The target is the VOC domain-containing protein from Sphingomonadales, and its sequence, which may cover only one domain, is MAALLAGNSVDVGIVTNNEDAMIGFYCGILGLSLAGEATLPNGARIRRIACGQSVLRLYIPPSPVQPRPDEHWSAVAGLRYCAMRIDNLATVVDDCRREGVTIVQDVVEPRAGVSAALIADPDGNVIELMQVGNGKQQAE
The binder is a nanobody, numbered sequentially along the chain, and its starting sequence is QVQLQESGGGLVQAGGSLRLSCAASGSIGSRYAMTWYRQAPGKQREWVATMNINNGTNYASSVEGRFTLSRDNAKNTVYLQMNSLKPEDTAVYYCNLIYGPNVYWGQGTQVTVSS

Predicted complex (target, then binder):
Amino acid sequence: MAALLAGNSVDVGIVTNNEDAMIGFYCGILGLSLAGEATLPNGARIRRIACGQSVLRLYIPPSPVQPRPDEHWSAVAGLRYCAMRIDNLATVVDDCRREGVTIVQDVVEPRAGVSAALIADPDGNVIELMQVGNGKQQAE
Amino acid sequence: QVQLQESGGGLVQAGGSLRLSCAASGSIGSRYAMTWYRQAPGKQREWVATMNINNGTNYASSVEGRFTLSRDNAKNTVYLQMNSLKPEDTAVYYCNLIYGPNVYWGQGTQVTVSS
Repeated sequence: MAALLAGNSVDVGIVTNNEDAMIGFYCGILGLSLAGEATLPNGARIRRIACGQSVLRLYIPPSPVQPRPDEHWSAVAGLRYCAMRIDNLATVVDDCRREGVTIVQDVVEPRAGVSAALIADPDGNVIELMQVGNGKQQAE
Repeated sequence: QVQLQESGGGLVQAGGSLRLSCAASGSIGSRYAMTWYRQAPGKQREWVATMNINNGTNYASSVEGRFTLSRDNAKNTVYLQMNSLKPEDTAVYYCNLIYGPNVYWGQGTQVTVSS
């Protein structure tokens, strides 16, 4: 029996020891919205960050856990990056650079009509920012 | 450096109202988010409500319908209007500012609701 999906999106869970820096990155710099918080019975906390129909779930364990090994995202098998489609790629990358965000790969055009960059959050998780088409850039 | 100052706390009888303010110092413009938390003695800090950069608001279920956020960007201030207060709302209330890469915390203001 196959799973009967009740929704049309996939959420992403990110375990972090570094709550404030991660919130600053996703919500302060990228401007994504906080959409709720919960404390679990074991004392862990979940911060929900809306990204379109998906939710980035920051899981803050009740005690610090082992950090992820520092490896290039394409060198180790597994879930290695998330992608967000945005309409103001150049502006967001400029803002990220100004704020000291790690730019893993600057803006490139891997194929006609598609531009992309790779950035890293404070824990080193890779986020692909992708723009399709030549849409007009919106201020902020 | 950004600093936060909460105000508006105090003692109120059950069913009463208070308005908390969280004012940010410095030149931060309008691109920030602000969250209220509360902590009662012996309990974990509890999320109360968030005003996001896009002026969207989210509330914990325990306060929805009774508490309302508003913002005055000219004063870099977010308000928490608390109506229909209950003794269980007694806590120190903290504001939290998200601005650029950083998160800032206020010192807290005491709210006490007597029965």
Every structure here, and every gain, loss or tie in binding, is a computed estimate, not a laboratory measurement.

Problem: The parent's Arg31, in CDR1, hydrogen-bonds to the backbone of target Ile29, while Gly100, in CDR3, only grazes target Gly24, Gly28 and Ile29. Is the mutant with Arg31 to Tyr and Gly100 to Asp predicted to bind the target more strongly?

Solution: No, it is predicted to bind far more weakly, and the parent stays. The model gives no reliable placement for either new side chain. One plausible reason is that Asp100 brings negative charge near the acidic Glu99 of the target.

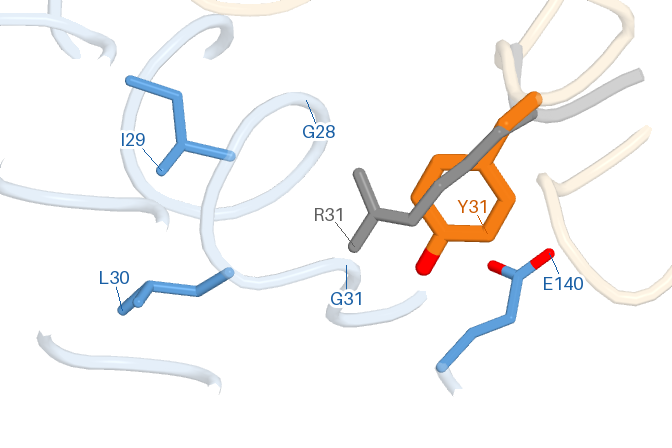
Arg31 to Tyr laid onto the parent's pose, with the old side chain gray, the new one orange and target residues, including Gly28 and Ile29, blue. The close-ups each come from a single predicted structure, whose polar contacts are dashed; some don't hold up in repeat predictions, and the text doesn't count them.

Problem: The same two positions change again, now Arg31 to Lys and Gly100 to Arg. Arg31 still holds the Ile29 backbone, and Gly100 still adds very little. Will the target be bound less tightly after these substitutions?

Solution: Yes, much less tightly, by prediction, so the parent is kept. Lys31 forms a salt bridge with target Glu140 instead. Arg100 pairs with target Glu99 and packs against Gly28 and Ile29, but sits near the like-charged Arg98. That repulsion may contribute, though the contacts do not fully explain so large a drop.

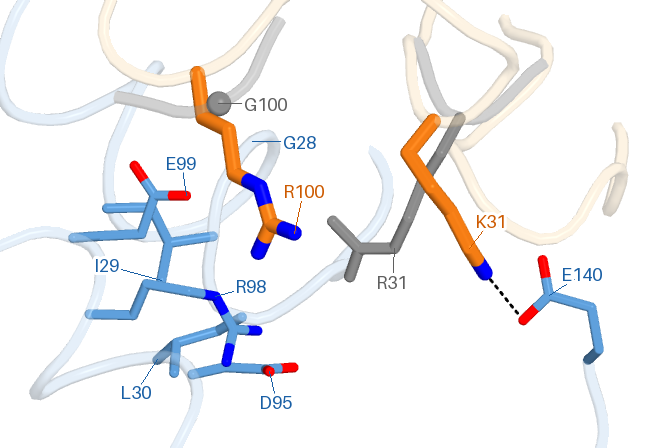
Gly100 to Arg and Arg31 to Lys beside target residues including Ile29, Arg98, Glu99 and Glu140.

Problem: Asn52, in CDR2, packs on target Ser33, and Pro101, in CDR3, packs on target Ile29. Report the expected binding outcome, relative to the parent, of Asn52 to Val with Pro101 to Val.

Solution: Likely much impaired, and the parent stands. Neither valine has a trustworthy modelled position. Valine cannot offer asparagine's polar group to Ser33, which may matter, but the two substitutions cannot be separated.

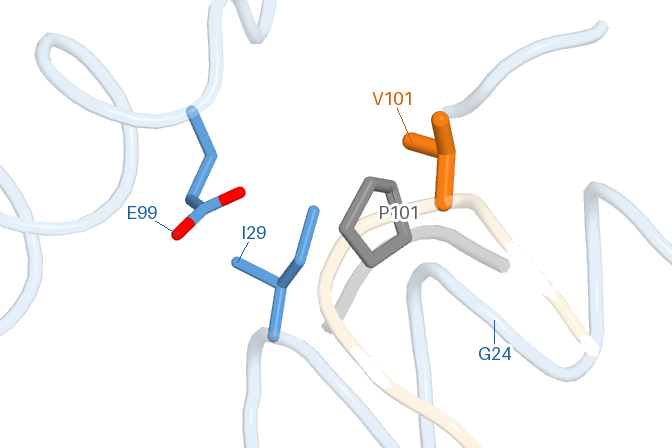
Pro101 to Val beside target Gly24, Ile29 and Glu99.

Problem: Gly100 to His and Pro101 to Arg come together. Until now Gly100 makes only slight contact, and Pro101 packs on target Ile29. When you have a moment, how does this mutant compare with the parent in affinity for the target?

Solution: It is predicted to outperform the parent, and it becomes the new parent. His100 hydrogen-bonds to target Glu99 and packs on it. Arg101 keeps the packing on Ile29 and adds hydrogen bonds to the backbone of Glu99 and Gly100. The likely reason is that two polar side chains now engage a polar edge that glycine and proline leave unused.

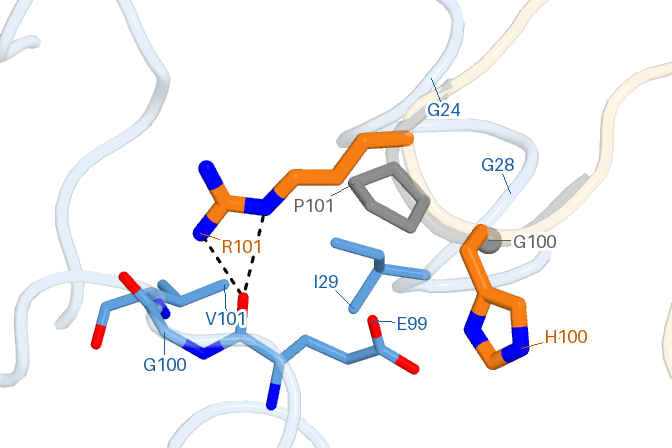
Pro101 to Arg and Gly100 to His beside target Ile29, Glu99 and Gly100.

Problem: In CDR2, Ile53 packs on target Gly31. The new Arg101 holds Ile29 and the nearby backbone. The mutant combines Ile53 to Lys with Arg101 to Pro. Pick the right word for its predicted binding: stronger or weaker?

Solution: Weaker, by a wide margin, so the parent remains. No dependable pose emerges for either residue. Lysine puts a charge where a nonpolar side chain sat, which may be costly, but the return to proline could equally be responsible.

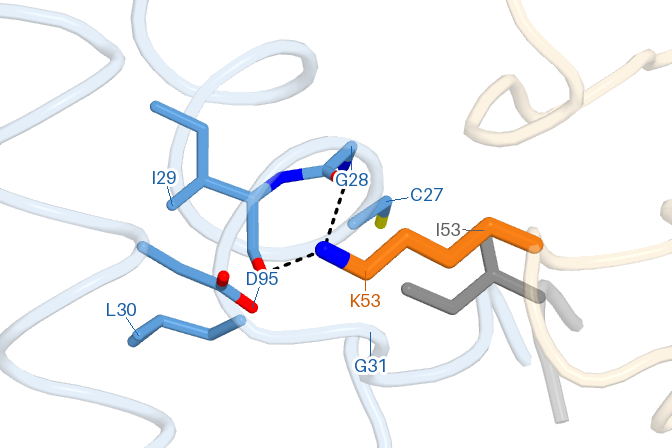
Ile53 to Lys beside target residues including Gly28, Leu30, Gly31 and Asp95.

Problem: His100 bonds to and packs on target Glu99, with Arg101 alongside on Ile29. Is the mutant with His100 to Arg and Arg101 to Pro predicted to bind more strongly?

Solution: No, far more weakly, and the parent is unchanged. Arg100 does gain a salt bridge with Glu99 and packs on Gly28 and Ile29. Pro101, however, only skims Asp20, Ala21 and Gly24, and Arg31 loses its bond to the Ile29 backbone. The lost hydrogen bonds probably outweigh the new charge pair.

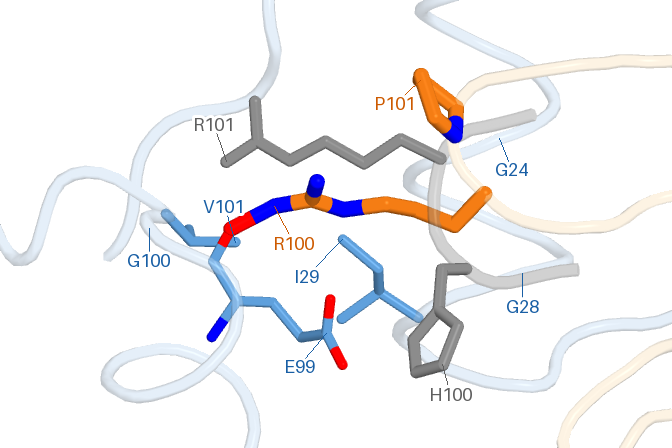
His100 to Arg and Arg101 to Pro beside target residues including Gly28, Ile29 and Glu99.

Problem: Thr50, in CDR2, packs on target Ser33 and Leu34 and hydrogen-bonds to Leu34's backbone. Val103, in CDR3, packs on target Asp20 and Ile23. Will the target be bound less tightly after Thr50 to Met and Val103 to Arg?

Solution: Yes, the prediction is much less tightly, and the parent holds. The new side chains cannot be placed with confidence. Methionine cannot replace threonine's side-chain hydrogen bond, a probable part of the loss; the share due to Arg103 is unknown.

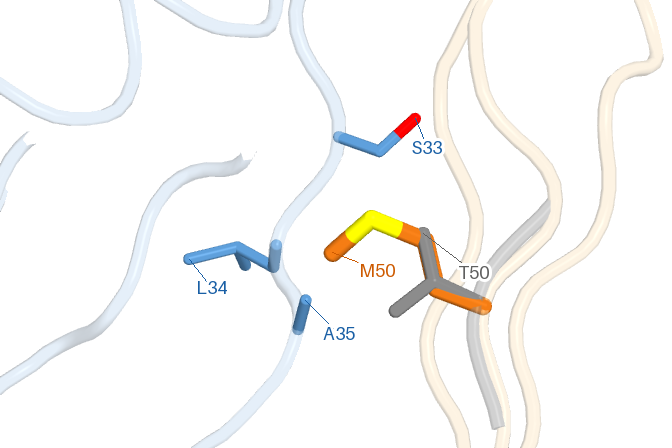
Thr50 to Met laid onto the parent's pose, beside target Ser33, Leu34 and Ala35.

Problem: Ile98, in CDR3, packs on target Ile23, Cys27 and Leu34, and Arg101 keeps its Ile29 and backbone contacts. Report the expected binding outcome of Ile98 to Leu with Arg101 to Ser, relative to the parent.

Solution: Likely much impaired, so the parent stays. The whole pose shifts: Leu98 packs on target Ala21, Gly24 and Phe25, Ser101 just reaches Gly100, and Arg31 loses its backbone bond. Serine is short and uncharged, so it probably cannot cover what arginine did.

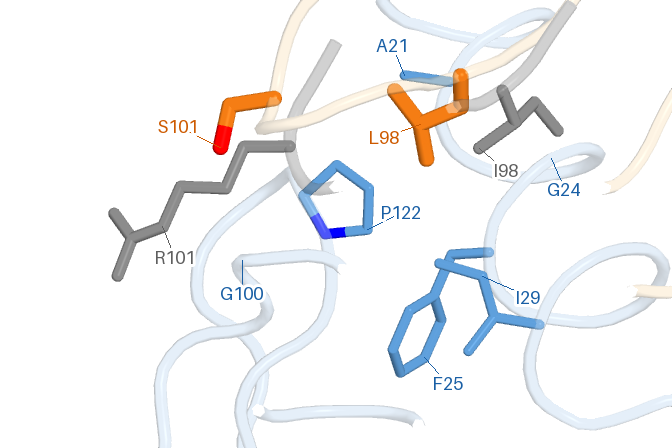
Ile98 to Leu and Arg101 to Ser, with the old binder laid onto the new pose, beside target residues including Gly24, Phe25 and Ile29.

Problem: In this parent, Arg31 bonds to the Ile29 backbone and also forms a salt bridge with target Asp95. Arg101 contacts Ile29 and the backbone of Glu99 and Gly100. When you have a moment, how does the mutant with Arg31 to Lys and Arg101 to Pro compare in affinity?

Solution: It is predicted to fall far short of the parent, which is retained. Neither residue settles into a credible position. Lysine keeps the positive charge, so charge alone may not be enough at position 31, though proline's effect is mixed in.

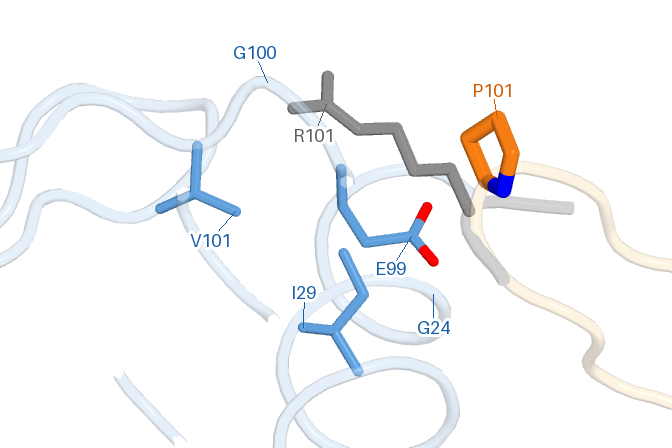
Arg101 to Pro laid onto the parent's pose, beside target Ile29, Glu99 and Gly100.

Problem: Thr35, in CDR1, lightly touches target Leu34, and Val103 packs on target Asp20 and Ile23. The mutant carries Thr35 to Val and Val103 to Phe. Pick the right word for its predicted binding: stronger or weaker?

Solution: Stronger, and this mutant becomes the parent. Phe103 keeps both contacts and adds Gly24, while Val35 touches Leu34 as lightly as before. Ile53 now also packs on target Gly28, and Asn58 hydrogen-bonds to Ser33, although Ile98's packing loosens. The larger aromatic ring probably covers more nonpolar surface, but no mutant tests it alone.

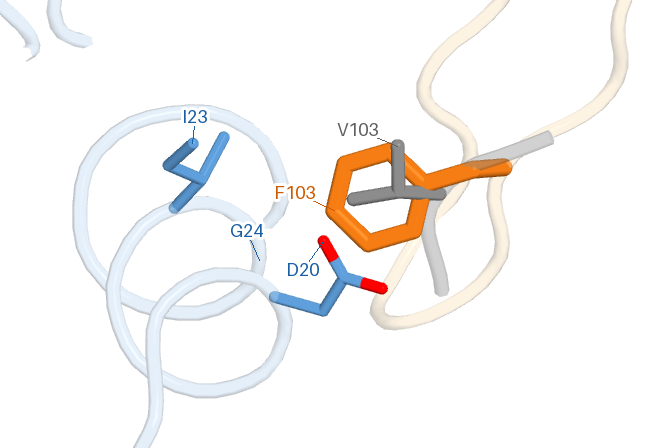
Val103 to Phe beside target Asp20, Ile23 and Gly24.

Problem: Val35 brushes target Leu34, and Ile98 now makes only light contact with Ile23, Cys27, Gly28 and Leu34. Is the mutant with Val35 to Ala and Ile98 to Val predicted to bind more strongly?

Solution: No, far more weakly; the parent stays. Ala35 has no lasting target contact, Val98 lightly meets Ile23, Gly24 and Gly28, and Ile53 loses Gly28. Trp47 gains packing on target Glu37. These modest changes do not account for so large a drop.

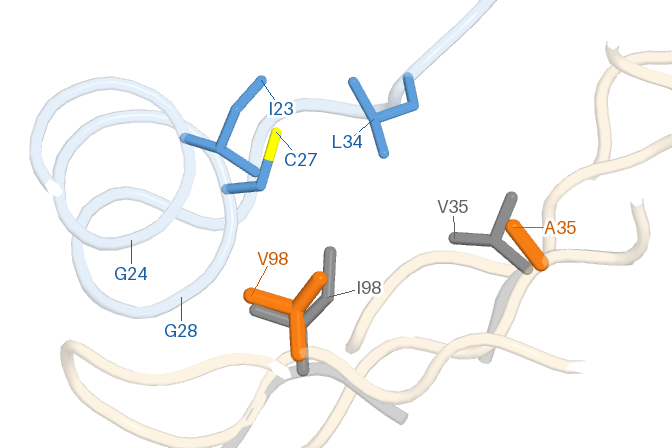
Ile98 to Val and Val35 to Ala beside target residues including Ile23, Cys27 and Leu34.

Problem: Arg31 now hydrogen-bonds to the backbone of both Gly28 and Ile29, and Ile98 still rests lightly on its neighbours. Will the target be bound less tightly after Arg31 to Asp and Ile98 to Leu?

Solution: Yes, much less tightly, as modelled, and the parent is kept. The new contacts cannot be read reliably. Aspartate reverses arginine's charge near acidic target Asp95, which may hurt, but the leucine change comes with it.

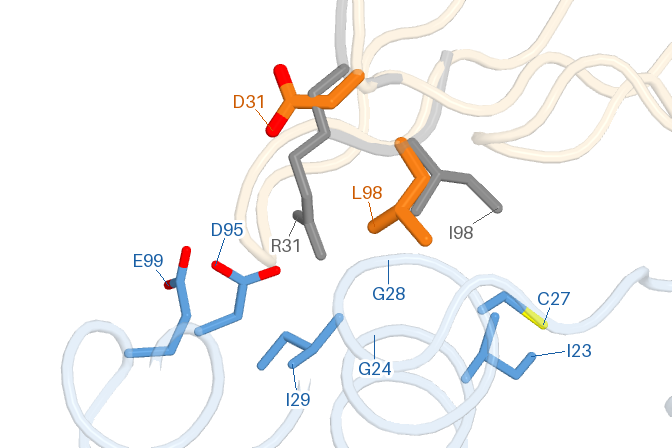
Arg31 to Asp and Ile98 to Leu laid onto the parent's pose, beside target residues including Ile23, Ile29 and Asp95.

Problem: Thr50 packs on target Ser33 and bonds to Leu34's backbone, while Asn52 packs on and hydrogen-bonds to Ser33. Report the expected binding outcome of Thr50 to Arg with Asn52 to Trp, relative to the parent.

Solution: Likely much impaired, and the parent stands. The model is unsure where either side chain goes. Both are far bulkier than the residues they replace, so crowding is a reasonable suspicion.

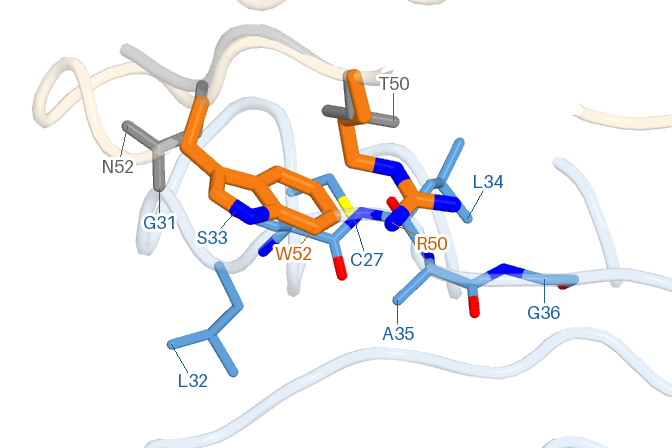
Asn52 to Trp and Thr50 to Arg laid onto the parent's pose, beside target residues including Ser33, Leu34 and Ala35.

Problem: Asn52 bonds to Ser33, and His100 bonds to Glu99; each also packs on its partner. When you have a moment, how does the mutant with Asn52 to Gln and His100 to Tyr compare with the parent in affinity?

Solution: It is predicted to fall short, though less severely than many others, and the parent remains. Gln52 still packs on Ser33, and Tyr100 packs on Ile29 and Glu99, but both hydrogen bonds vanish. Arg45's salt bridge with target Glu37 goes too. Those polar losses probably outweigh the added packing.

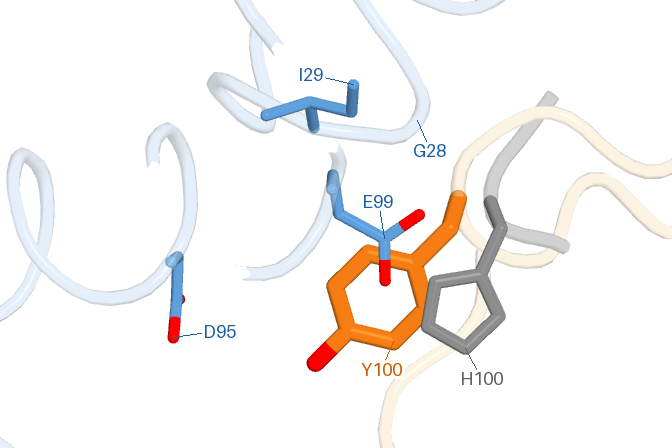
His100 to Tyr beside target Gly28, Ile29, Asp95 and Glu99.

Problem: Arg31 holds the backbone of target Gly28 and Ile29, and Val35 barely meets Leu34. Pick the right word for the predicted binding after Arg31 to Gly and Val35 to Leu: stronger or weaker?

Solution: Weaker, and by a lot, so the parent stays. Gly31 keeps no stable target contact. Leu35 does pack on Leu34, but Trp47 loses its own packing there. Glycine has no side chain to replace arginine's hydrogen bonds, a likely contributor.

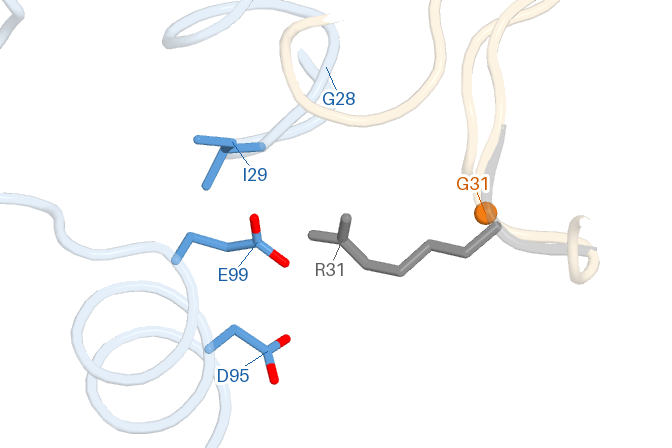
Arg31 to Gly beside target Gly28, Ile29, Asp95 and Glu99.

Problem: Thr50 keeps its Ser33 packing and Leu34 backbone bond, and Asn58, in CDR2, bonds to Ser33 and packs on Ala35. Is the mutant with Thr50 to Leu and Asn58 to Asp predicted to bind more strongly?

Solution: No, far more weakly, and the parent is not replaced. Neither new residue is placed with confidence. Leucine cannot make threonine's side-chain hydrogen bond, which may explain part of the loss.

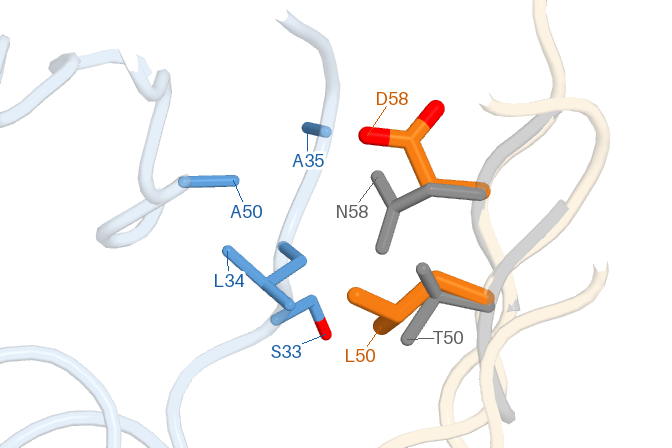
Asn58 to Asp and Thr50 to Leu laid onto the parent's pose, beside target Ser33, Leu34, Ala35 and Ala50.

The best design is therefore the parent carrying Gly100 to His, Pro101 to Arg, Thr35 to Val and Val103 to Phe, predicted to bind far better than the start: QVQLQESGGGLVQAGGSLRLSCAASGSIGSRYAMVWYRQAPGKQREWVATMNINNGTNYASSVEGRFTLSRDNAKNTVYLQMNSLKPEDTAVYYCNLIYHRNFYWGQGTQVTVSS

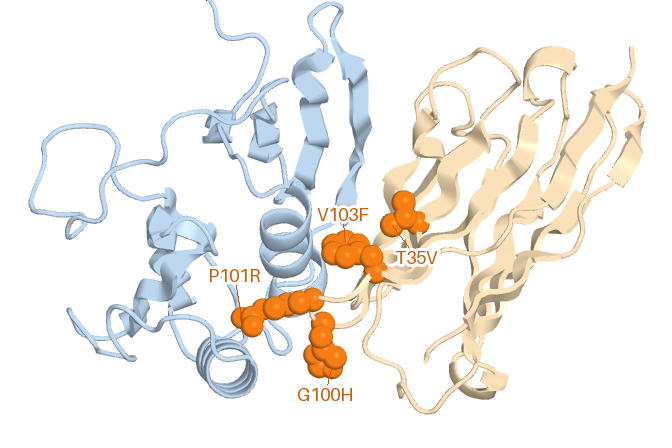
The whole final complex, with the target pale blue, the binder pale orange and the side chains that differ from the start as orange spheres.

What, then, does this target want from a binder? The predictions favor three kinds of contact. Along target Ser33 to Ala35, they favor small polar side chains: Thr50, Asn52 and Asn58. Every replacement tried there scores worse, whether bulky, nonpolar or charged, though always alongside a second substitution. Around target Gly28, Ile29 and Glu99, they favor Arg31, His100 and Arg101, which supply hydrogen bonds. Arg31 fails to yield to Tyr, Lys, Asp or Gly, and a salt bridge from Arg100 does not rescue the mutants that carry it. By target Asp20, Ile23 and Gly24, they favor a large aromatic, Phe103, with Ile98 left alone and Ile53 kept nonpolar nearby. Val35 is best left too, though its slight contact does not show why. What to avoid is acid near Glu99, loss of the backbone hydrogen bonds, and bulk beside Ser33. Because substitutions always come in pairs, each lesson remains a computed lead, not a proven rule.